# A nanobody against the Cys-tRNA deacylase of Ketogulonicigenium vulgare

The surface covered by the nanobody combined several strands, the end of a helix and neighboring loops, offering both nonpolar side chains and exposed backbone. It belonged to the Cys-tRNA(Pro)/Cys-tRNA(Cys) deacylase of Ketogulonicigenium vulgare. All structures and effects on binding described here came from computational prediction, and none from experiment.

Target sequence: MASTRGTLALSKAGISFSLHPYDYDPKAEHTGLAAAEALGLDPAIMLKTLMIEVDGKPACVAIPAGNSLSMKRAAAAFGAKQAAMMSVPKAEKLSGYHVGGIGPFGQMRPIRTVFEESAMSGPVIYINAGQRGLIMGIAPDDAARFLQAQIAPLVA

Starting nanobody, 122 residues: QVQLQESGGGLVQAGDSLRLSCTTSGSGFKYYIFGWFRQAPGEEREFGASILGKRGTNYADSVKGRFTISRDNAKNTVYLQMNSLKAEDTAVYYCAADLFPSIGDASSYKYWGQGTQVTVSS

Predicted starting complex, target first:
């Protein structure tokens, strides 16, 4: 059974989740879409985790893998004026995960997370568990409650 | 509120193939993870195969390469194609489903069918 800081944290909290290994393609341009294709899942409920900066402070957002982040909506969701993508080295340092395997659970630093509202109305979402080639399924309400995350419009 | 019904079991000879079906009723078929488990007399239920989505499959080592799990969302049906059957494959086969199971752990699945008998004679 694969284990990450995120899966350990969720297990310790008594939260149910499923784990799904897949063949990670390090050359894929869009890691989240590649994961959805590998598992044969609807991309609308396969979320990608993006590390961003809002007015220079770190933040985390989760949006459907087939969508693009609106920097304006991301800034608004955090009560900030501007948002920008975080550099890969900083994202890896702050999350404690490697790019292609970044998820919102069990990050090394306490970083606020917001989920895209259009993905959160069904019974399950899929998101990286904190390891390349490892996807977890979790109830949207459990994910948001565990992370104390807001749900807001984020996509373009 | 998912109900599962297996079919397709029977008596076959070693080396034969057999296809099991698991038909579901209720809503939400596309969101469920489905598993096939089997139980020989006097033994615990043993994991056979599972499927998430169309391609997220897992197999026990004892059946890998011989069994194939698949699903048809239009028919709300999960299949287990069993090839090169052996006497050791004799068991009652159960279909199981859950939103968040621990894949190989029978106790983590909420919904179960009644089972279908597969008997492989040598």
């Amino acid at each position: 059974m694969a284990s990450t800081r995120g899966t350990l944290a969720l297990s310790k909290a008594g939260i149910s989740f499923s784990l799904h290994p897949y063949d990670y393609d390090p050359k894929a341009e869009h890691t989240g879409l590649a994961a959805a294709e590998a598992l044969g899942l609807d991309p609308a409920i396969m979320l990608k985790t993006l590390m961003i900066e809002v007015d220079g402070k770190p933040a985390c957002v989760a949006i459907p893998a087939g969508n693009s982040l609106s920097m304006k909506r991301a800034a608004a969701a955090f009560g900030a004026k501007q948002a920008a993508m975080m550099s890969v080295p900083k994202a890896e340092k702050l999350s404690g995960y490697h790019v292609g395997g970044i998820g919102p659970f069990g990050q090394m630093r306490p970083i606020r997370t917001v989920f895209e509202e259009s993905a959160m109305s069904g019974p399950v979402i899929y998101i990286n568990a904190g390891q390349r080639g490892l996807i977890m399924g979790i109830a949207p309400d459990d994910a948001a409650r565990f992370l104390q995350a807001q749900i807001a419009p984020l996509v373009a | 509120q998912v109900q599962l019904q297996e079919s397709g079991g029977g008596l076959v000879q070693a080396g034969d193939s057999l296809r099991l079906s698991c038909t579901t009723s209720g809503s939400g078929f596309k969101y469920y993870i489905f598993g096939w488990f089997r139980q020989a007399p006097g033994e615990e239920r043993e994991f056979g195969a599972s499927i998430l989505g169309k391609r997220g499959t897992n197999y026990a080592d004892s059946v890998k390469g011989r069994f194939t799990i698949s699903r048809d969302n239009a028919k709300n049906t999960v299949y287990l194609q069993m090839n090169s059957l052996k006497a050791e494959d004799t068991a009652v086969y159960y279909c199981a489903a859950d939103l968040f199971p621990s894949i190989g752990d029978a106790s983590s699945y909420k919904y179960w069918g009644q089972g279908t008998q597969v008997t492989v004679s040598s």

Residues were numbered sequentially along each chain, without an antibody numbering scheme. At each step, a script made one mutation in the working design, the best so far, and the variant was compared with that design.

## Step 1: Glutamine in place of Leu52

Leu52, in the nanobody's CDR2 loop, rested against target His20, Leu41 and Tyr126. With glutamine there, predicted binding was greatly reduced, and leucine stayed.

The variant could not be placed reliably on the target. A polar amide was probably ill suited to a patch of rings and hydrocarbon, where it would shed water with little compensation.

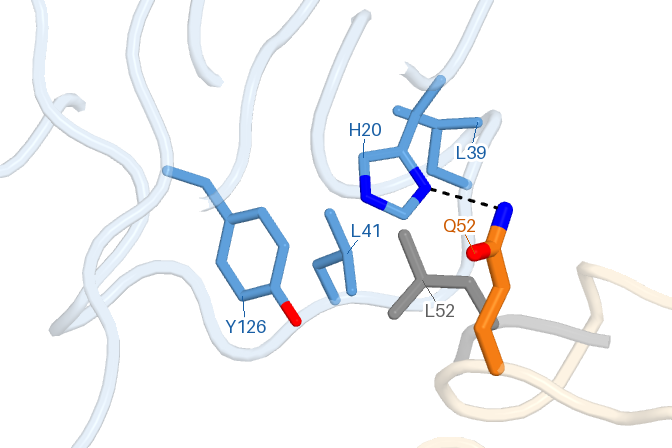
Glutamine in place of Leu52 near target His20, Leu39, Leu41 and Tyr126, with the old side chain gray, the new one orange and target residues blue. In every panel, a dashed line is a polar contact in that particular model; the text counts only contacts that most of the models share.

## Step 2: Isoleucine in place of Leu99

Leu99 of CDR3 only grazed target Ser18 and Pro123. Isoleucine was predicted to be deleterious and was discarded.

It packed against target Pro123 and Val124, but the nanobody's Phe100 lost contact with target Gly137. Branching close to the backbone may have displaced this neighbor, at a cost exceeding the local gain.

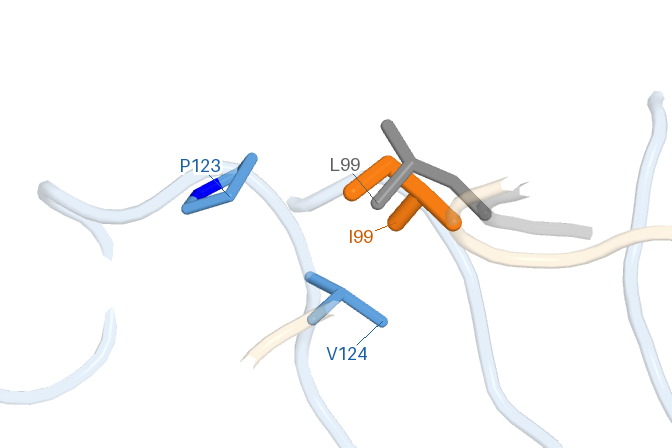
Isoleucine in place of Leu99, with target Pro123 and Val124.

## Step 3: Tryptophan in place of Pro101

Pro101, also in CDR3, lay in light contact with target Phe17 and Ser18. Tryptophan sharply reduced predicted binding, so proline remained.

No dependable model of the complex emerged. The large indole may have lacked room, or the loop may have needed proline's rigidity to present Phe100.

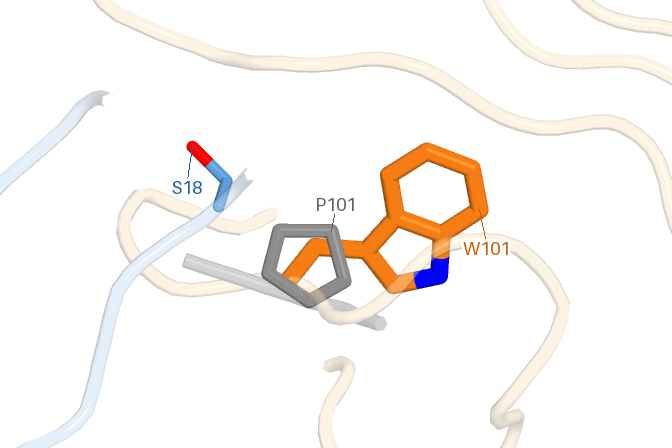
Tryptophan in place of Pro101, beside target Ser18.

## Step 4: Tyrosine in place of Gly53

Gly53 of CDR2 skimmed target Leu39, Gly40 and Leu41. Predicted binding was reduced with tyrosine, and the mutation was dropped.

The ring lay against target Gly40, Leu41 and Tyr126, while the nanobody's Lys54 lost its backbone hydrogen bonds to Leu39 and Gly40. The added bulk apparently pushed the loop out of alignment with the target's main chain.

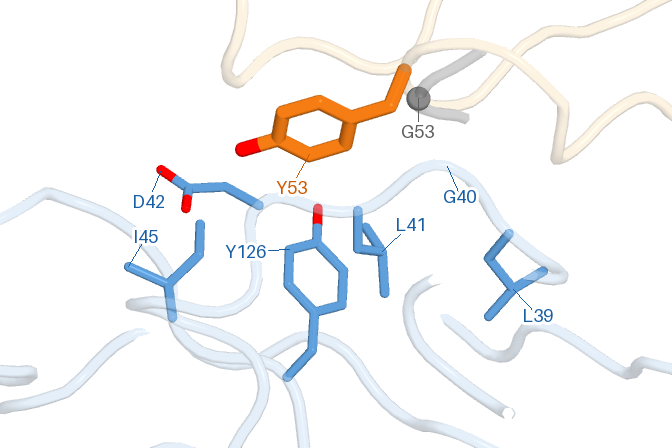
Tyrosine in place of Gly53, among target Leu39, Gly40, Leu41, Asp42, Ile45 and Tyr126.

## Step 5: Valine in place of Ile33

Ile33 of CDR1 leaned on target His20. Valine improved predicted binding and entered the working design.

Shorter by one carbon, it made only faint contact with His20. The contacts did not explain the gain, although relief of crowding was one possibility.

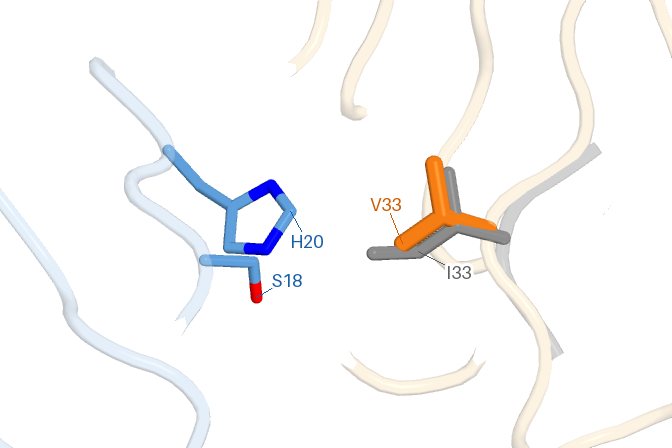
Valine in place of Ile33, near target Ser18 and His20.

## Step 6: Lysine in place of Tyr31

Tyr31 of CDR1 covered a nonpolar patch formed by target Ile45, Pro123 and Val124. Lysine was predicted to be deleterious, and tyrosine was retained.

Lysine reached only Pro123. The nanobody's Leu99 settled against that same proline, and Phe100 parted from target Gly137. A slender, charged chain probably covered the patch less well than a broad ring.

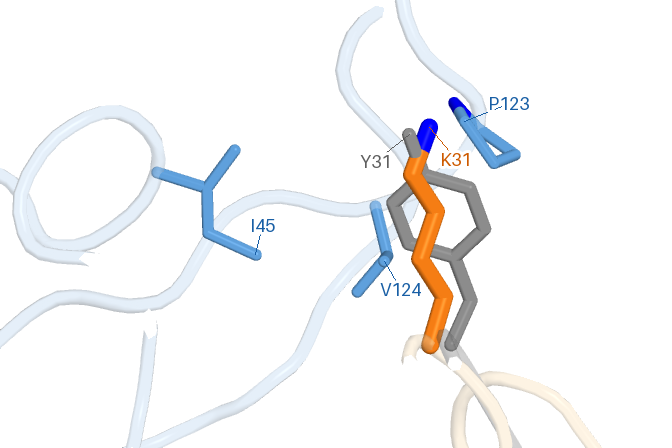
Lysine in place of Tyr31, with target Ile45, Pro123 and Val124.

## Step 7: Valine in place of Leu99

Valine was next tried at Leu99, which had made marginal contact with target Ser18 and Pro123. Predicted binding was reduced, leaving leucine in the working design.

As with isoleucine, packing against target Pro123 and Val124 appeared while the contact between nanobody Phe100 and target Gly137 disappeared. The two replacements differed in size but both branched at the beta carbon, which suggested that shape was the difficulty.

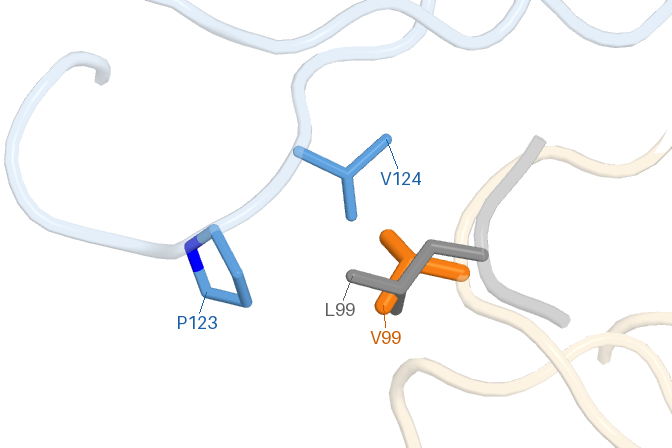
Valine in place of Leu99, with target Pro123 and Val124.

## Step 8: Isoleucine in place of Arg55

Arg55 of CDR2 formed a salt bridge with target Glu37, at the helix end, and hydrogen-bonded to its backbone. It also packed against Glu37 and Leu39 and shared a main-chain hydrogen bond with Leu39. Isoleucine was predicted to be strongly deleterious and was rejected.

It touched target Ala38 and Leu39 but made none of arginine's polar interactions, and nanobody Lys54 also lost its hydrogen bond to Leu39. Both the missing charge and the disturbed backbone probably contributed.

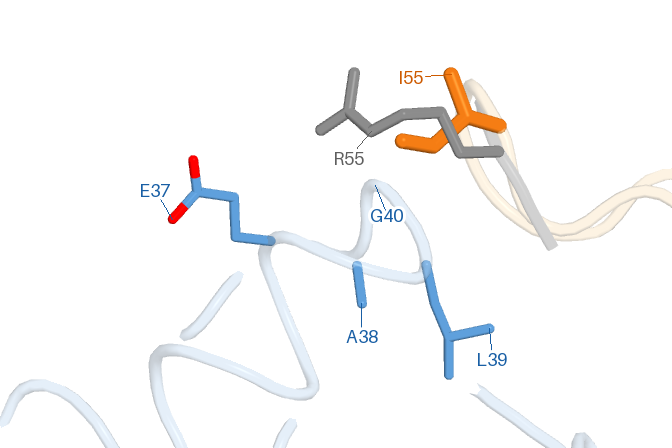
Isoleucine in place of Arg55, alongside target Glu37, Ala38, Leu39 and Gly40.

## Step 9: Methionine in place of Gly56

Gly56 of CDR2 was joined to target Leu39 by a hydrogen bond between backbones. Methionine greatly reduced predicted binding, and glycine stayed.

The variant's position on the target was uncertain. Glycine permits close approach and unusual backbone angles, either of which the loop may have required here.

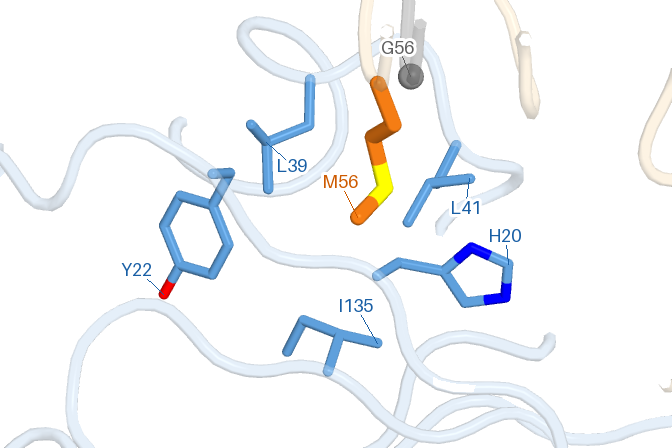
Methionine in place of Gly56, with target His20, Tyr22, Leu39, Leu41 and Ile135.

## Step 10: Glutamine in place of Lys54

Lys54 of CDR2 hydrogen-bonded through its main chain to the backbone of target Leu39 and Gly40. Predicted binding was essentially unchanged with glutamine, so the working design kept lysine.

Glutamine preserved those bonds and added packing against Gly40. The positive charge therefore seemed dispensable, as expected for a residue interacting through its backbone.

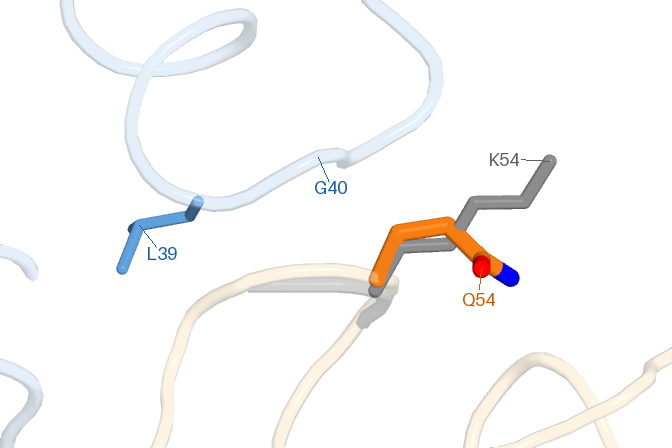
Glutamine in place of Lys54, beside target Leu39 and Gly40.

## Step 11: Proline in place of Ile103

Ile103 of CDR3 brushed target Leu19 and His20. Proline was predicted to be deleterious and was not adopted.

Only a slight contact with Leu19 remained. So small a change in contacts explained little; proline may also have constrained the loop unfavorably.

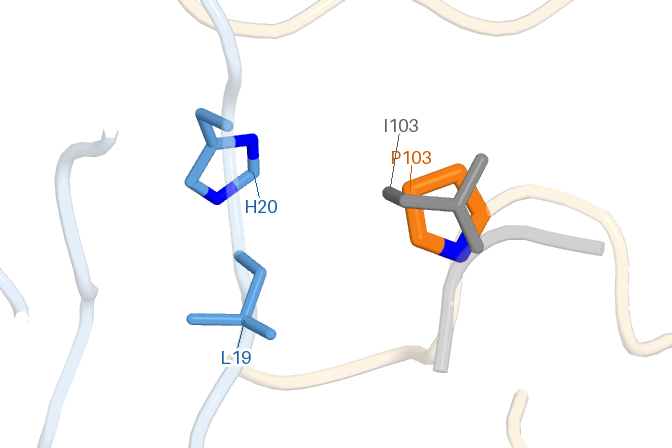
Proline in place of Ile103, near target Leu19 and His20.

## Step 12: Isoleucine in place of Tyr31

Isoleucine was tried at Tyr31, whose ring spanned target Ile45, Pro123 and Val124. The mutation reduced predicted binding and was set aside.

Isoleucine held Pro123 and Val124, and nanobody Phe100 gained contact with target Ser18. Like lysine, however, it missed Ile45. Nonpolar character alone seemed insufficient without the ring's reach and breadth.

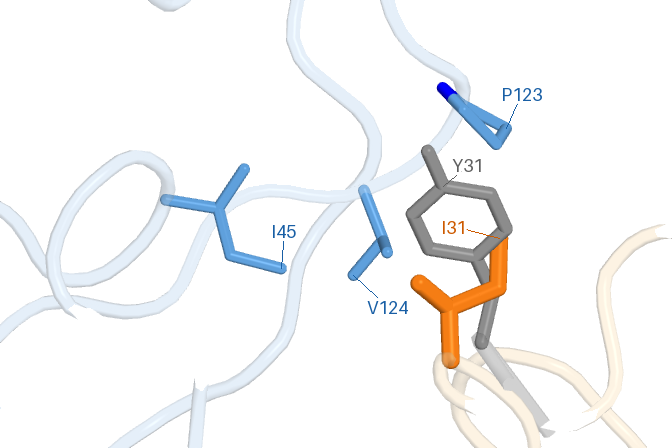
Isoleucine in place of Tyr31, with target Ile45, Pro123 and Val124.

## Step 13: Glycine in place of Lys54

Glycine was tried at Lys54, the backbone partner of target Leu39 and Gly40. Predicted binding was severely reduced, and lysine remained.

No trustworthy arrangement of the complex was obtained. Since glutamine had been tolerated, lost charge was an unlikely cause. More plausibly, a further glycine near Gly53 and Gly56 left CDR2 too flexible to hold its shape.

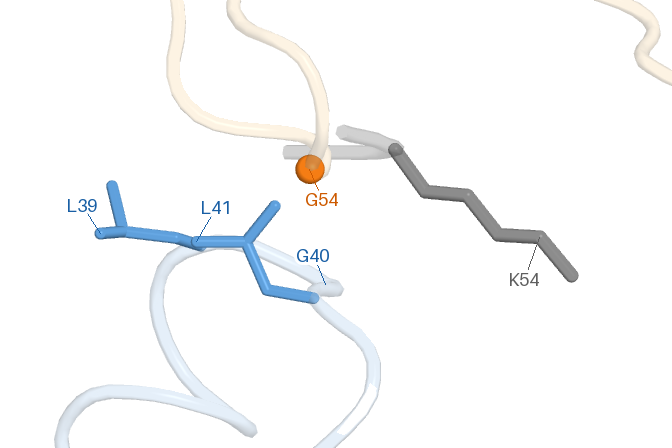
Glycine in place of Lys54, laid onto the earlier design's pose, with target Leu39, Gly40 and Leu41.

## Step 14: Lysine in place of Arg55

Lysine was tried at Arg55, which paired with the charge and backbone of target Glu37 and also engaged Leu39. This mutation was predicted to be beneficial and joined Val33 in the working design.

Lysine kept the salt bridge and the main-chain bond to Leu39. It gave up the packing and backbone hydrogen bond with Glu37, and lay along target Ala38, Leu39 and Gly40. Together with the isoleucine result, this suggested a need for positive charge on a flexible chain, with the slimmer lysine perhaps fitting the helix end better.

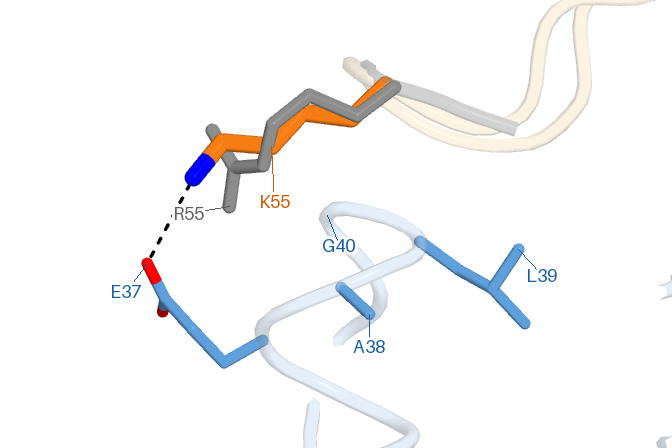
Lysine in place of Arg55, alongside target Glu37, Ala38, Leu39 and Gly40.

## Step 15: Threonine in place of Ser102

Ser102 of CDR3 had only a glancing contact with target Met1. Predicted binding was improved by threonine, which was kept.

The contact with Met1 remained just as faint, so the interface offered no clear explanation. The added methyl group may have steadied the loop.

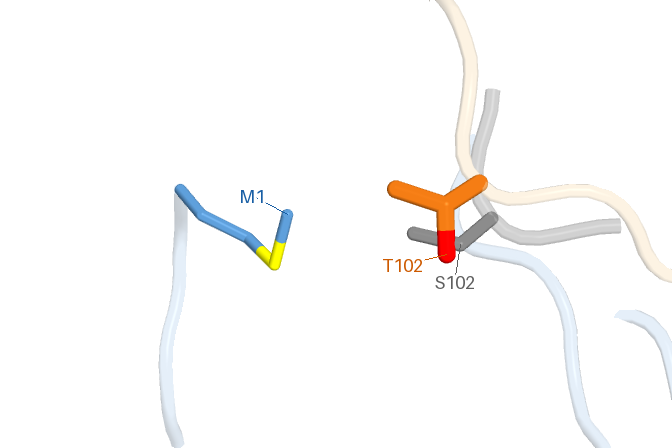
Threonine in place of Ser102, near target Met1.

## The resulting design

The best design carried valine in place of Ile33, lysine in place of Arg55 and threonine in place of Ser102. Its predicted binding was greatly improved over the start, and its interface was modelled with confidence.

Final nanobody: QVQLQESGGGLVQAGDSLRLSCTTSGSGFKYYVFGWFRQAPGEEREFGASILGKKGTNYADSVKGRFTISRDNAKNTVYLQMNSLKAEDTAVYYCAADLFPTIGDASSYKYWGQGTQVTVSS

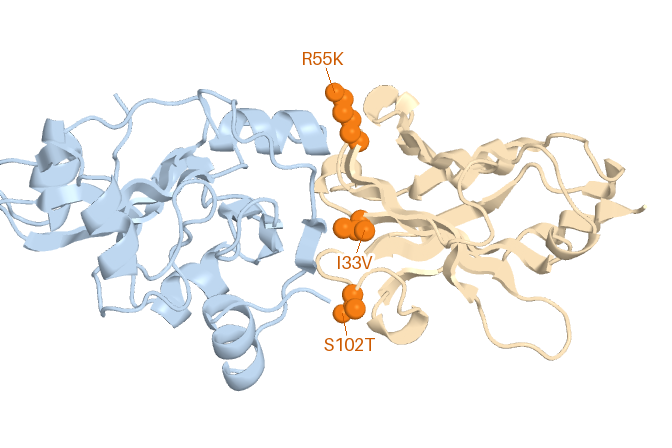
The final complex, with the target pale blue, the nanobody pale orange and the side chains that differ from the start as orange spheres.

## What the target asked of a binder

The predictions favored nonpolar coverage from all three CDR loops. Nanobody Tyr31 supplied a broad ring over target Ile45, Pro123 and Val124, and Leu52 an aliphatic side chain against His20, Leu41 and Tyr126. Phe100, never itself varied, lay against target Ser16, Phe17, Val124, Gly137, Ile138 and Ala139.

At the helix end, they favored CDR2 backbone pairing with target Leu39 and Gly40, supported by glycines at nanobody positions 53 and 56 and lysine or glutamine at 54. Position 55 needed a positive charge, preferably lysine, for target Glu37. At the margins, Val33 and Thr102 were preferred.

The changes to avoid, according to the predictions, were a polar residue at nanobody position 52, loss of the ring at 31 or the charge at 55, bulk at 53, 56 or 101, glycine at 54, beta branching at 99 and proline at 103. Extra packing did not pay when it cost a neighboring residue its hold on the target.